# Mutating a minibinder against the GldM C-terminal domain-containing protein

The target is the gliding motility-associated protein GldM C-terminal domain-containing protein from Sphingobacterium.

Target sequence: MKLLYILLLLPIMNCFGQNKLKVETILTKYISACKQTEKGAYIRYRQRVPIIDILEPQINIVHQKGTELKYQLQGNISSGGMSISQIKTIRLEKEIIEDQLILKHIVMVKHPPGKEGNNVMGYNYTKEEKFKIPNGIKVIKIELHEERLNQRTGSKIPKKRLLSEKIIGGC

Starting binder sequence: SLYDANQEFIFNTYAYYDGDYIYELYYLYAPDGSLLLRRRIRRDEDTGEIVDEINVIPSPYSTEDVLEIYNVITQ

Co-folded model of the target and the binder:
Amino acid sequence: MKLLYILLLLPIMNCFGQNKLKVETILTKYISACKQTEKGAYIRYRQRVPIIDILEPQINIVHQKGTELKYQLQGNISSGGMSISQIKTIRLEKEIIEDQLILKHIVMVKHPPGKEGNNVMGYNYTKEEKFKIPNGIKVIKIELHEERLNQRTGSKIPKKRLLSEKIIGGC
Amino acid sequence: SLYDANQEFIFNTYAYYDGDYIYELYYLYAPDGSLLLRRRIRRDEDTGEIVDEINVIPSPYSTEDVLEIYNVITQ
């Protein structure tokens, strides 16, 4: 009875154990700067700069060993001024076409009402993923997309935009 | 005077999405906190092309002088 219950849970646990989304606020601080005009005068100013690196959209392979594939998704969204942008979740769509496994990750961004904080520029996200690759798969395609939600009535249908992809195997 | 060596302008930037557009906002303030420039650029989300642009420079500030400062800061 326990062994059968464990077998039934393994597919479910694979989905749960690898799905933690981490979101980090891109906070800013003022720095002072000084630039010279063409005529030799100096302009002193201060501006907000991010206090952490902004993560470019990317798929980072951690390891591939036997049937185990581990990778990290990373990226950012802008948020500020008159509008708030928030990451809702990163949805997974899996598809197998012949000997190709397609792992499509969709960053779902929402726009709640209100204004973003003055010292916020956006949000970085990371998500680690771990999969057991089925026998017979020769090519793995990992895709990272972004989809924005809560479009205005009569506006465009929500769009998915490809941000990054990684192909493992093949030629 | 605008050329006082101890004067420090304030330059704030924001970006956000609304509908099919990306809005970029640029605010430039004089050292006394007076607004010198409020600039809004609206870009098409898919192409990145500028759809329109609004620049507001309150009286009595010279457009030429304010934009010179803005251009030096943003070069």

All structures and binding outcomes here are predicted from modelled complexes, not measured.

## Asparagine 12 to aspartate, tyrosine 16 to aspartate

In the binder's first strand, Asn12 hydrogen-bonds to target Tyr30 and Arg48, and Tyr16 rests on target Ser83. The prediction for this variant is enhanced binding, and it becomes the parent sequence.

Asp12 keeps the Tyr30 bond and forms a salt bridge with Arg48, while Asp16 hydrogen-bonds to Ser83's side chain and backbone. Both carboxylates find complementary partners, so either may contribute.

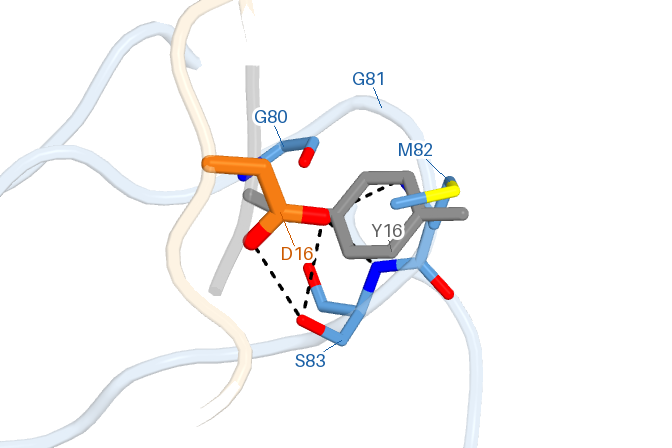
Tyrosine 16 to aspartate beside target Gly80 to Ser83, with the old side chain gray, the new one orange and target residues blue. Here and below, any dashes link polar atoms that lie close in one sampled model; only those that persist from model to model count as bonds in the text.

## Aspartate 12 to tyrosine, tyrosine 17 to arginine, aspartate 18 to arginine

Binder Asp12 pairs with target Arg48, Tyr17 lies against target Arg148, and the backbone of loop residue Asp18 bonds to target Asn150. Predicted binding seems weaker than for the parent sequence.

Tyr12 touches Arg48 without a salt bridge. Arg17 pairs with target Glu146 but sits near target Arg148 and Arg161, and Arg18 approaches target Arg152. Trading negative charge for positive probably suits this basic surface poorly.

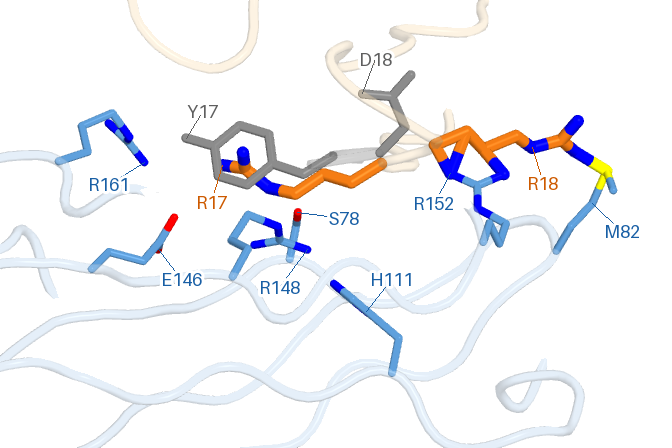
Tyrosine 17 to arginine and aspartate 18 to arginine, with target Glu146, Arg148, Arg152 and Arg161.

## Isoleucine 10 to glutamate, aspartate 16 to tyrosine, leucine 25 to tyrosine

Binder Ile10 packs against target Tyr30 and Arg46, Asp16 bonds to target Ser83, and second-strand Leu25 covers target Gly81 and Met82. Here the computed binding falls below that of the parent sequence.

Glu10 gains a salt bridge to Arg46, but Tyr16 only grazes the target and Tyr25 has no lasting contact. Losses along the target's Gly80 to Ser83 loop may outweigh the new charge pair.

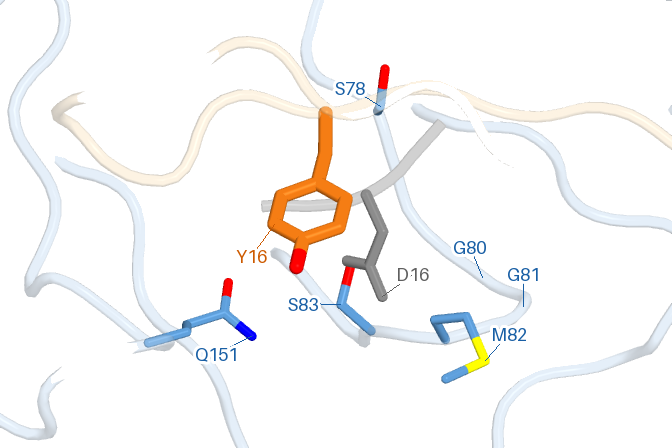
Aspartate 16 to tyrosine, with target Ser78, Gly80 to Ser83 and Gln151.

## Alanine 5 to serine, phenylalanine 9 to glutamine, phenylalanine 11 to isoleucine

Binder Ala5, in a loop, brushes target Arg44. Phe9 and Phe11 pair backbone to backbone with the target strand at Arg44 and Arg46, with Phe9's ring on target Ile43 and Tyr45 and Phe11's on target Gln47. Together the mutations tend to worsen predicted binding.

The pairing survives, Ile11 still meets Gln47, and Ser5 adds a backbone bond to Arg44. Gln9, however, gives up the ring's hydrophobic packing, the likeliest cost.

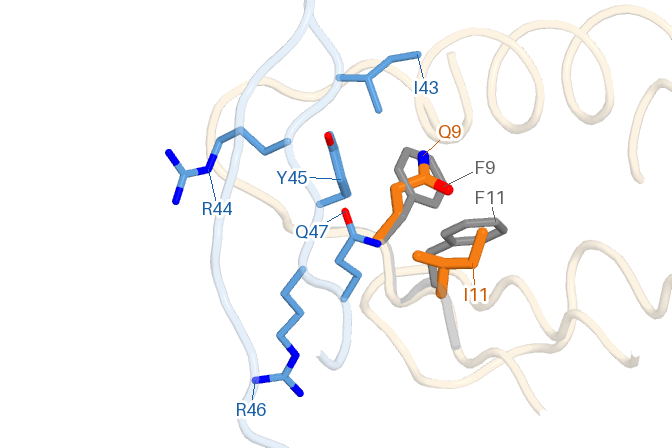
Phenylalanine 9 to glutamine and phenylalanine 11 to isoleucine, along target Ile43 to Gln47.

## Phenylalanine 11 to leucine, aspartate 16 to tyrosine, tyrosine 17 to arginine

Binder Phe11, Asp16 and Tyr17 contact target Gln47, Ser83 and Arg148, respectively. The modelled variant probably binds about as tightly as the parent sequence, which is retained.

Leu11 loses Gln47 but preserves the strand pairing. Tyr16 settles on target Gly80 and Gly81, and Arg17's backbone bonds to target Arg148 and Gln151. These contacts may offset the lost Ser83 bonds.

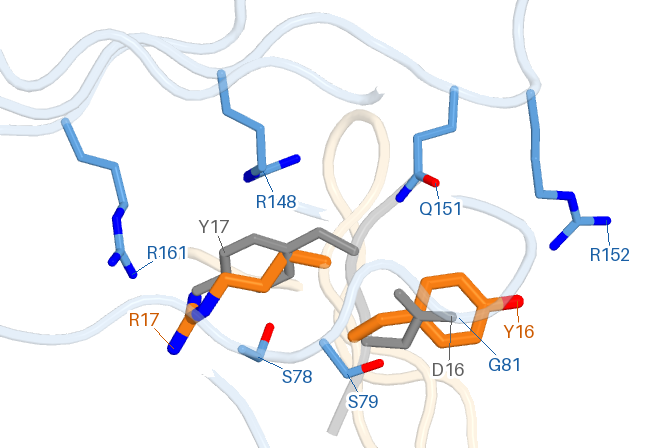
Tyrosine 17 to arginine and aspartate 16 to tyrosine, with target Gly81, Arg148, Gln151 and Arg161.

## Glutamate 8 to leucine, phenylalanine 11 to glutamate

Binder Glu8, just before the first strand, bonds to target Ser32 and lies against target Tyr45 and Arg46. Phe11 pairs with Arg46 and covers target Gln47. The prediction is sharply reduced binding.

The binder shifts, both new residues make only glancing contact, and binder Phe9 loses its hold on target Ile43, Arg44 and Tyr45. Isoleucine and leucine preserved the pairing at position 11, so a charge there may disrupt it, though Leu8 could share responsibility.

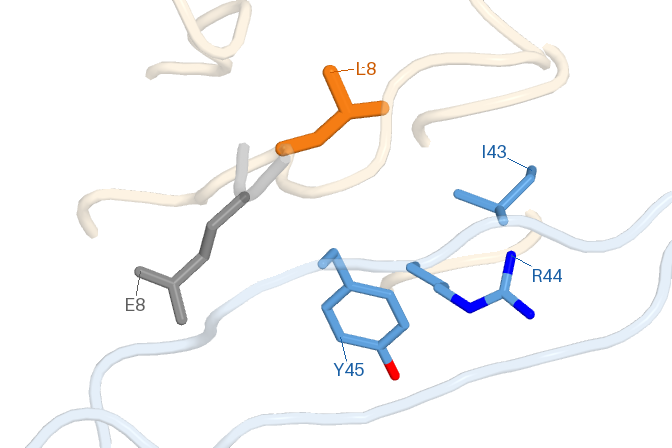
Glutamate 8 to leucine near target Ile43, Arg44 and Tyr45, with the earlier binder overlaid on the new pose.

## Glutamate 8 to lysine, leucine 25 to methionine

Binder Glu8 contacts target Ser32, Tyr45 and Arg46, while Leu25 sits on target Gly81 and Met82. Computed binding strength appears lower than for the parent sequence.

Lys8 keeps those contacts and adds target Arg44, but Met25 has no persistent partner. The lost leucine packing is a plausible cause, as is a positive charge among arginines.

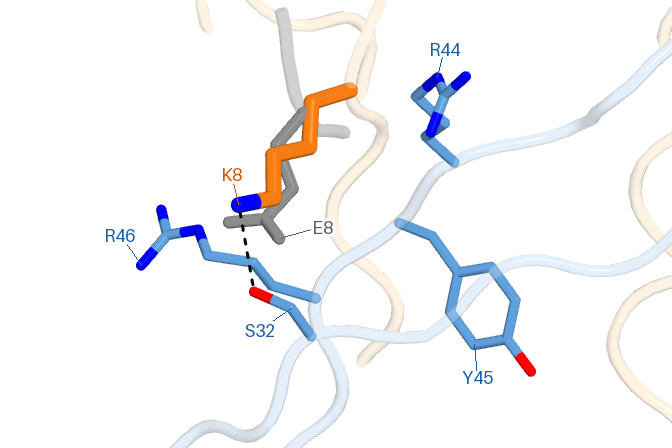
Glutamate 8 to lysine, with target Ser32, Arg44, Tyr45 and Arg46.

## Glutamate 8 to alanine, isoleucine 10 to tyrosine, valine 72 to threonine

Binder Glu8 bonds to target Ser32, Ile10 rests on target Tyr30 and Arg46, and helical Val72 meets target Lys35, Thr37 and Ile43. This variant's modelled binding is stronger, and it becomes the parent sequence.

Ala8 touches target Arg44, Tyr10 adds a hydrogen bond to Arg46 while keeping the packing, and Thr72 retains valine's contacts. Binder Phe11 gains backbone pairing with target Arg48, and binder Tyr27 bonds to target Gly81's backbone. The extended pairing may explain the gain, but no mutation can be credited alone.

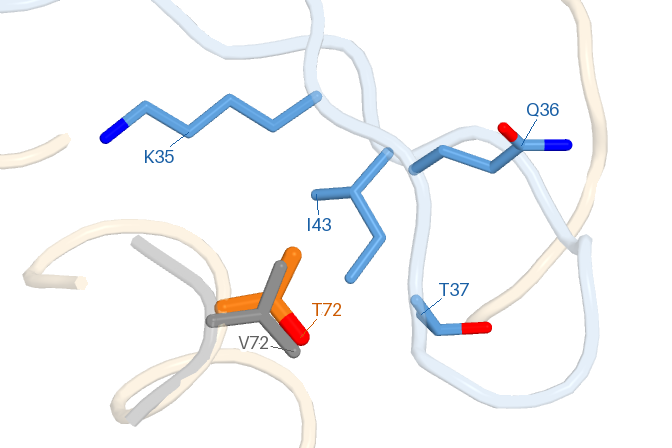
Valine 72 to threonine, with target Lys35, Gln36, Thr37 and Ile43.

## Glutamine 7 to glycine, threonine 13 to serine, serine 34 to threonine

Binder Gln7 skims target Arg44, first-strand Thr13 skims target Gln47 and Met121, and loop residue Ser34 has no stable contact. The combination tends to worsen predicted binding severely.

The new residues contribute little contact, and binder Tyr14 loses target Gly80, Gly81 and Asn118. Direct contacts at the mutated sites do not explain so large a drop; glycine and serine may loosen the first strand and its approach.

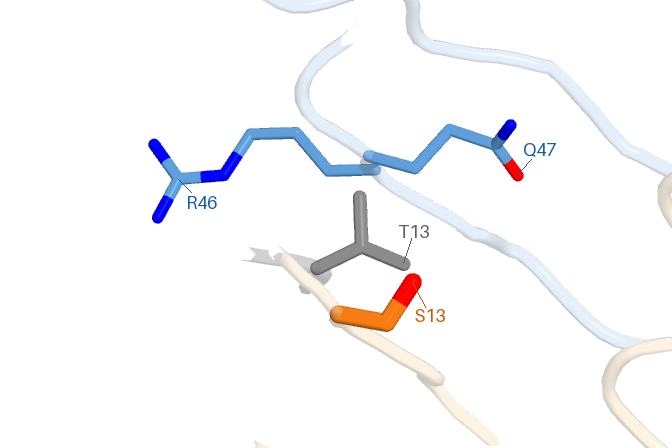
Threonine 13 to serine near target Arg46 and Gln47, with the earlier binder overlaid on the new pose.

## Tyrosine 17 to arginine, tyrosine 23 to proline

Binder Tyr17 holds target Arg148 through packing and a backbone bond, and second-strand Tyr23 lies on target Met82. The variant probably binds far less tightly, according to the prediction.

The pose moves, Arg17 makes only slight contact, and binder Pro23 and Leu25 are both off Met82. Arg17 appeared earlier without a net penalty, so suspicion falls on proline, which lacks the amide hydrogen used in strand pairing.

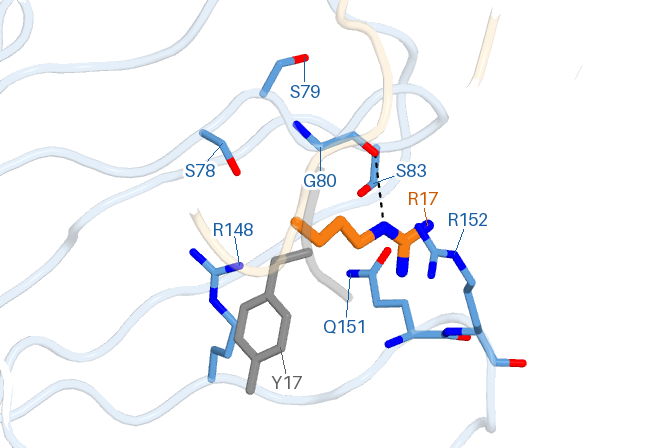
Tyrosine 17 to arginine, with target Ser78, Ser83, Arg148 and Gln151.

## Alanine 8 to aspartate, isoleucine 73 to phenylalanine

Binder Ala8 touches target Arg44. Helical Ile73 packs against target Ile43 and Tyr45, and its backbone bonds to target Lys35. The predicted result is a large loss of binding.

Asp8 forms salt bridges with target Arg44 and Arg46, yet Phe73 loses the Lys35 bond and the binder's second strand loses contacts with target Gly81 and Met82. The bulkier ring may change how the binder seats, at a cost that salt bridges cannot repay.

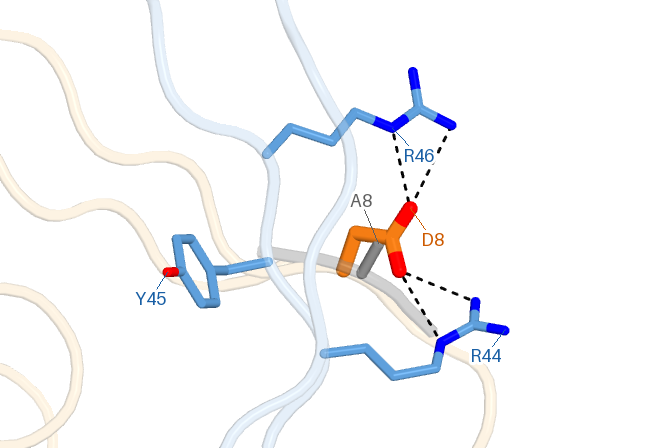
Alanine 8 to aspartate, with target Arg44, Tyr45 and Arg46.

## Alanine 5 to threonine, tyrosine 17 to glutamate, leucine 25 to isoleucine

Binder Ala5 has no regular partner, Tyr17 lies on target Arg148, and Leu25 covers target Gly81 and Met82. Predicted binding seems far weaker than for the parent sequence.

The variant cannot be placed reliably on the target, so contacts offer no explanation. Leu25 has again been replaced in a variant that fares worse, though never by itself.

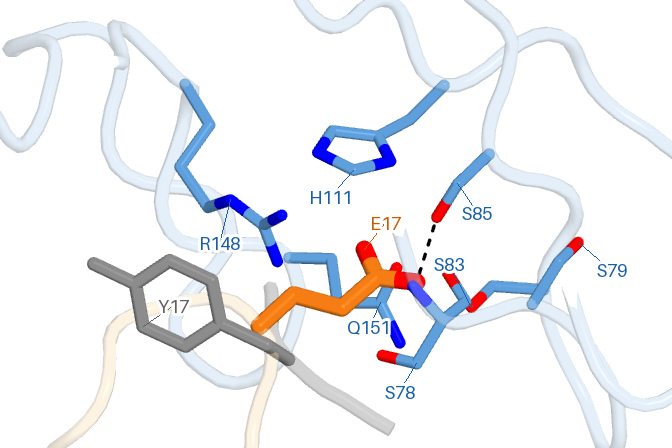
Tyrosine 17 to glutamate, with target Ser83, His111, Arg148 and Gln151.

## Tyrosine 17 to phenylalanine, aspartate 20 to glutamate

Binder Tyr17 contacts target Arg148, and loop residue Asp20 hydrogen-bonds to target Asn150. Computed binding is on par with the parent sequence, which stays in place.

Phe17 and Glu20 reproduce these contacts, suggesting that neither the tyrosine hydroxyl nor the acid's exact length matters much.

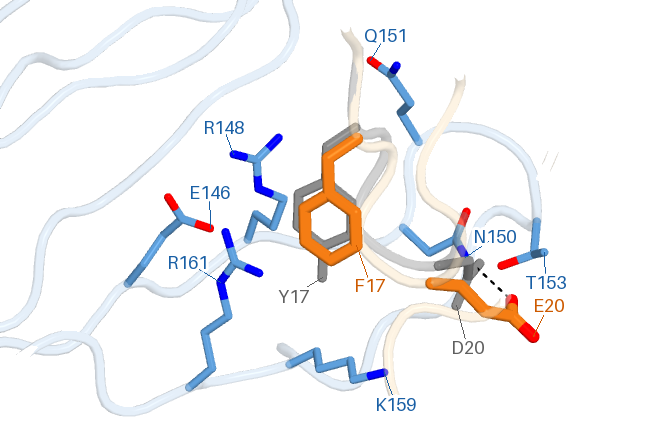
Tyrosine 17 to phenylalanine and aspartate 20 to glutamate, with target Arg148, Asn150 and Lys159.

## Tyrosine 10 to phenylalanine, tyrosine 17 to arginine, isoleucine 69 to alanine

Binder Tyr10 packs against target Tyr30 and bonds to target Arg46, Tyr17 meets target Arg148, and helical Ile69 touches target Ile43. These mutations tend to leave predicted binding unchanged and are not carried forward.

Phe10 keeps the packing without the hydrogen bond, Arg17 holds Arg148 despite nearby target Arg161, and Ala69 scarcely reaches Ile43. Tyr10's hydroxyl and Ile69's bulk both appear dispensable in this combination.

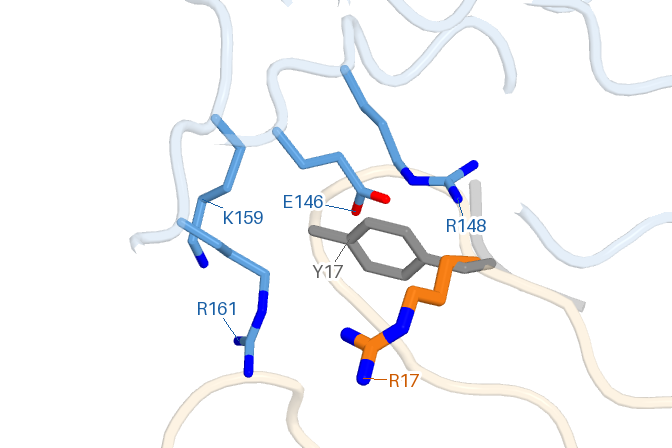
Tyrosine 17 to arginine, with target Glu146, Arg148, Lys159 and Arg161.

## Tyrosine 14 to leucine, glutamate 68 to glutamine

Binder Tyr14 lies over target Gly80, Gly81 and Asn118 and bonds to Asn118's backbone. Helical Glu68 grazes target Thr37 and Lys39. The modelled variant probably binds less tightly.

Gln68 remains marginal, Leu14 just brushes Gly81, and binder Tyr27 loses its Gly81 bond. Glycines expose flat backbone that suits an aromatic ring, so removing Tyr14 is the likelier cause.

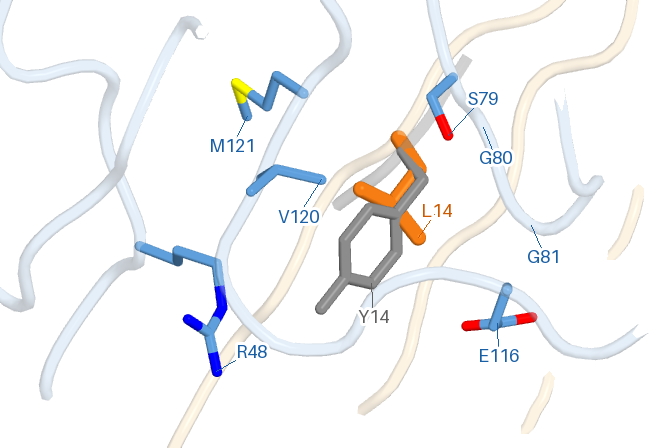
Tyrosine 14 to leucine, with target Arg48, Gly80, Gly81 and Met121.

## Alanine 8 to phenylalanine, tyrosine 17 to glutamine, glycine 19 to threonine

Binder Ala8 touches target Arg44, Tyr17 holds target Arg148, and loop residue Gly19 passes lightly by target Arg148, Asn150 and Lys159. The prediction is essentially unchanged binding, and the parent sequence remains.

Phe8 spreads over target Arg44 to Arg46, while Gln17 and Thr19 both contact Arg148. The added packing brings no net gain. Position 17 may accept varied side chains because its hydrogen bond uses the backbone.

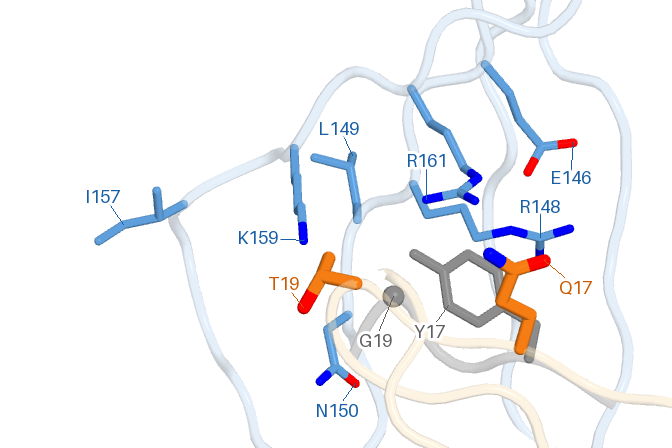
Tyrosine 17 to glutamine and glycine 19 to threonine, with target Arg148, Asn150 and Lys159.

## Glycine 19 to arginine, tyrosine 21 to serine, tyrosine 23 to phenylalanine

Binder Gly19 skirts target Asn150. In the second strand, Tyr21 has no steady partner and Tyr23 rests on target Met82. Computed binding seems much weaker than for the parent sequence.

Arg19 hardly engages, and neither Ser21 nor Phe23 holds the target. Binder Tyr14 loses target Gly80 and Gly81, and binder Asp16 loses its bond to the side chain of target Ser83. The mutations may distort the turn and strand supporting these contacts.

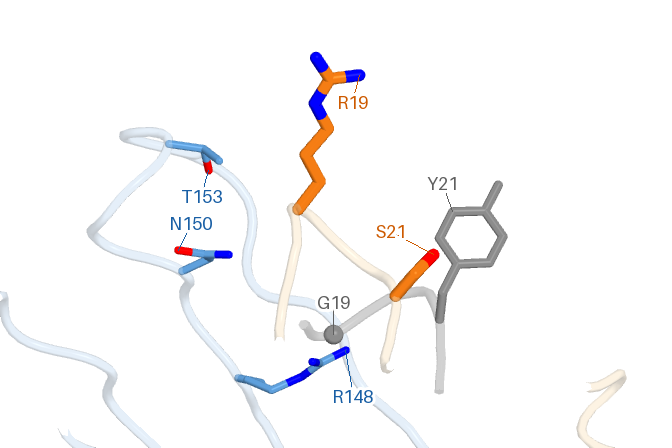
Glycine 19 to arginine and tyrosine 21 to serine near target Arg148, Asn150 and Thr153, with the earlier binder overlaid on the new pose.

## The final design and what the target favors

The best design carries glutamate 8 to alanine, isoleucine 10 to tyrosine, asparagine 12 to aspartate, tyrosine 16 to aspartate and valine 72 to threonine. It is predicted to bind better than the starting design, through a confidently modelled interface.

Final binder sequence: SLYDANQAFYFDTYADYDGDYIYELYYLYAPDGSLLLRRRIRRDEDTGEIVDEINVIPSPYSTEDVLEIYNTITQ

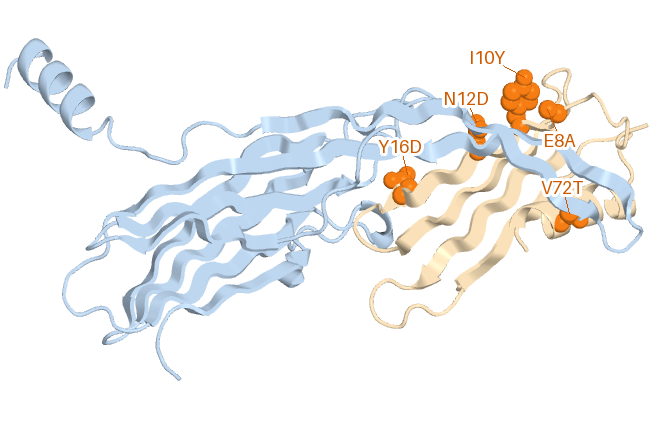
The final complex, with the target pale blue, the binder pale orange and side chains that differ from the start as orange spheres.

The predictions favor a binder strand paired with target Arg44 to Arg48, with phenylalanine at position 9 against target Ile43 and Tyr45, an aromatic at 10, a hydrophobic residue at 11 and aspartate at 12 facing target Arg48. They also favor binder Tyr14, Tyr23 and Leu25 over the target's Gly80 to Met82 loop, and Ile73 against target Ile43 and Tyr45. Binder Asp16 suits target Ser83 but is replaceable, and binder positions 8 and 17 accept several side chains.

Although the mutations came in groups, the predictions argue against a charge at binder position 11, proline in the second strand, a ring at 73 and several added arginines facing the target's basic patches. Salt bridges complement this surface, but they are not predicted to rescue a variant that loses its packing on the glycine-rich loop.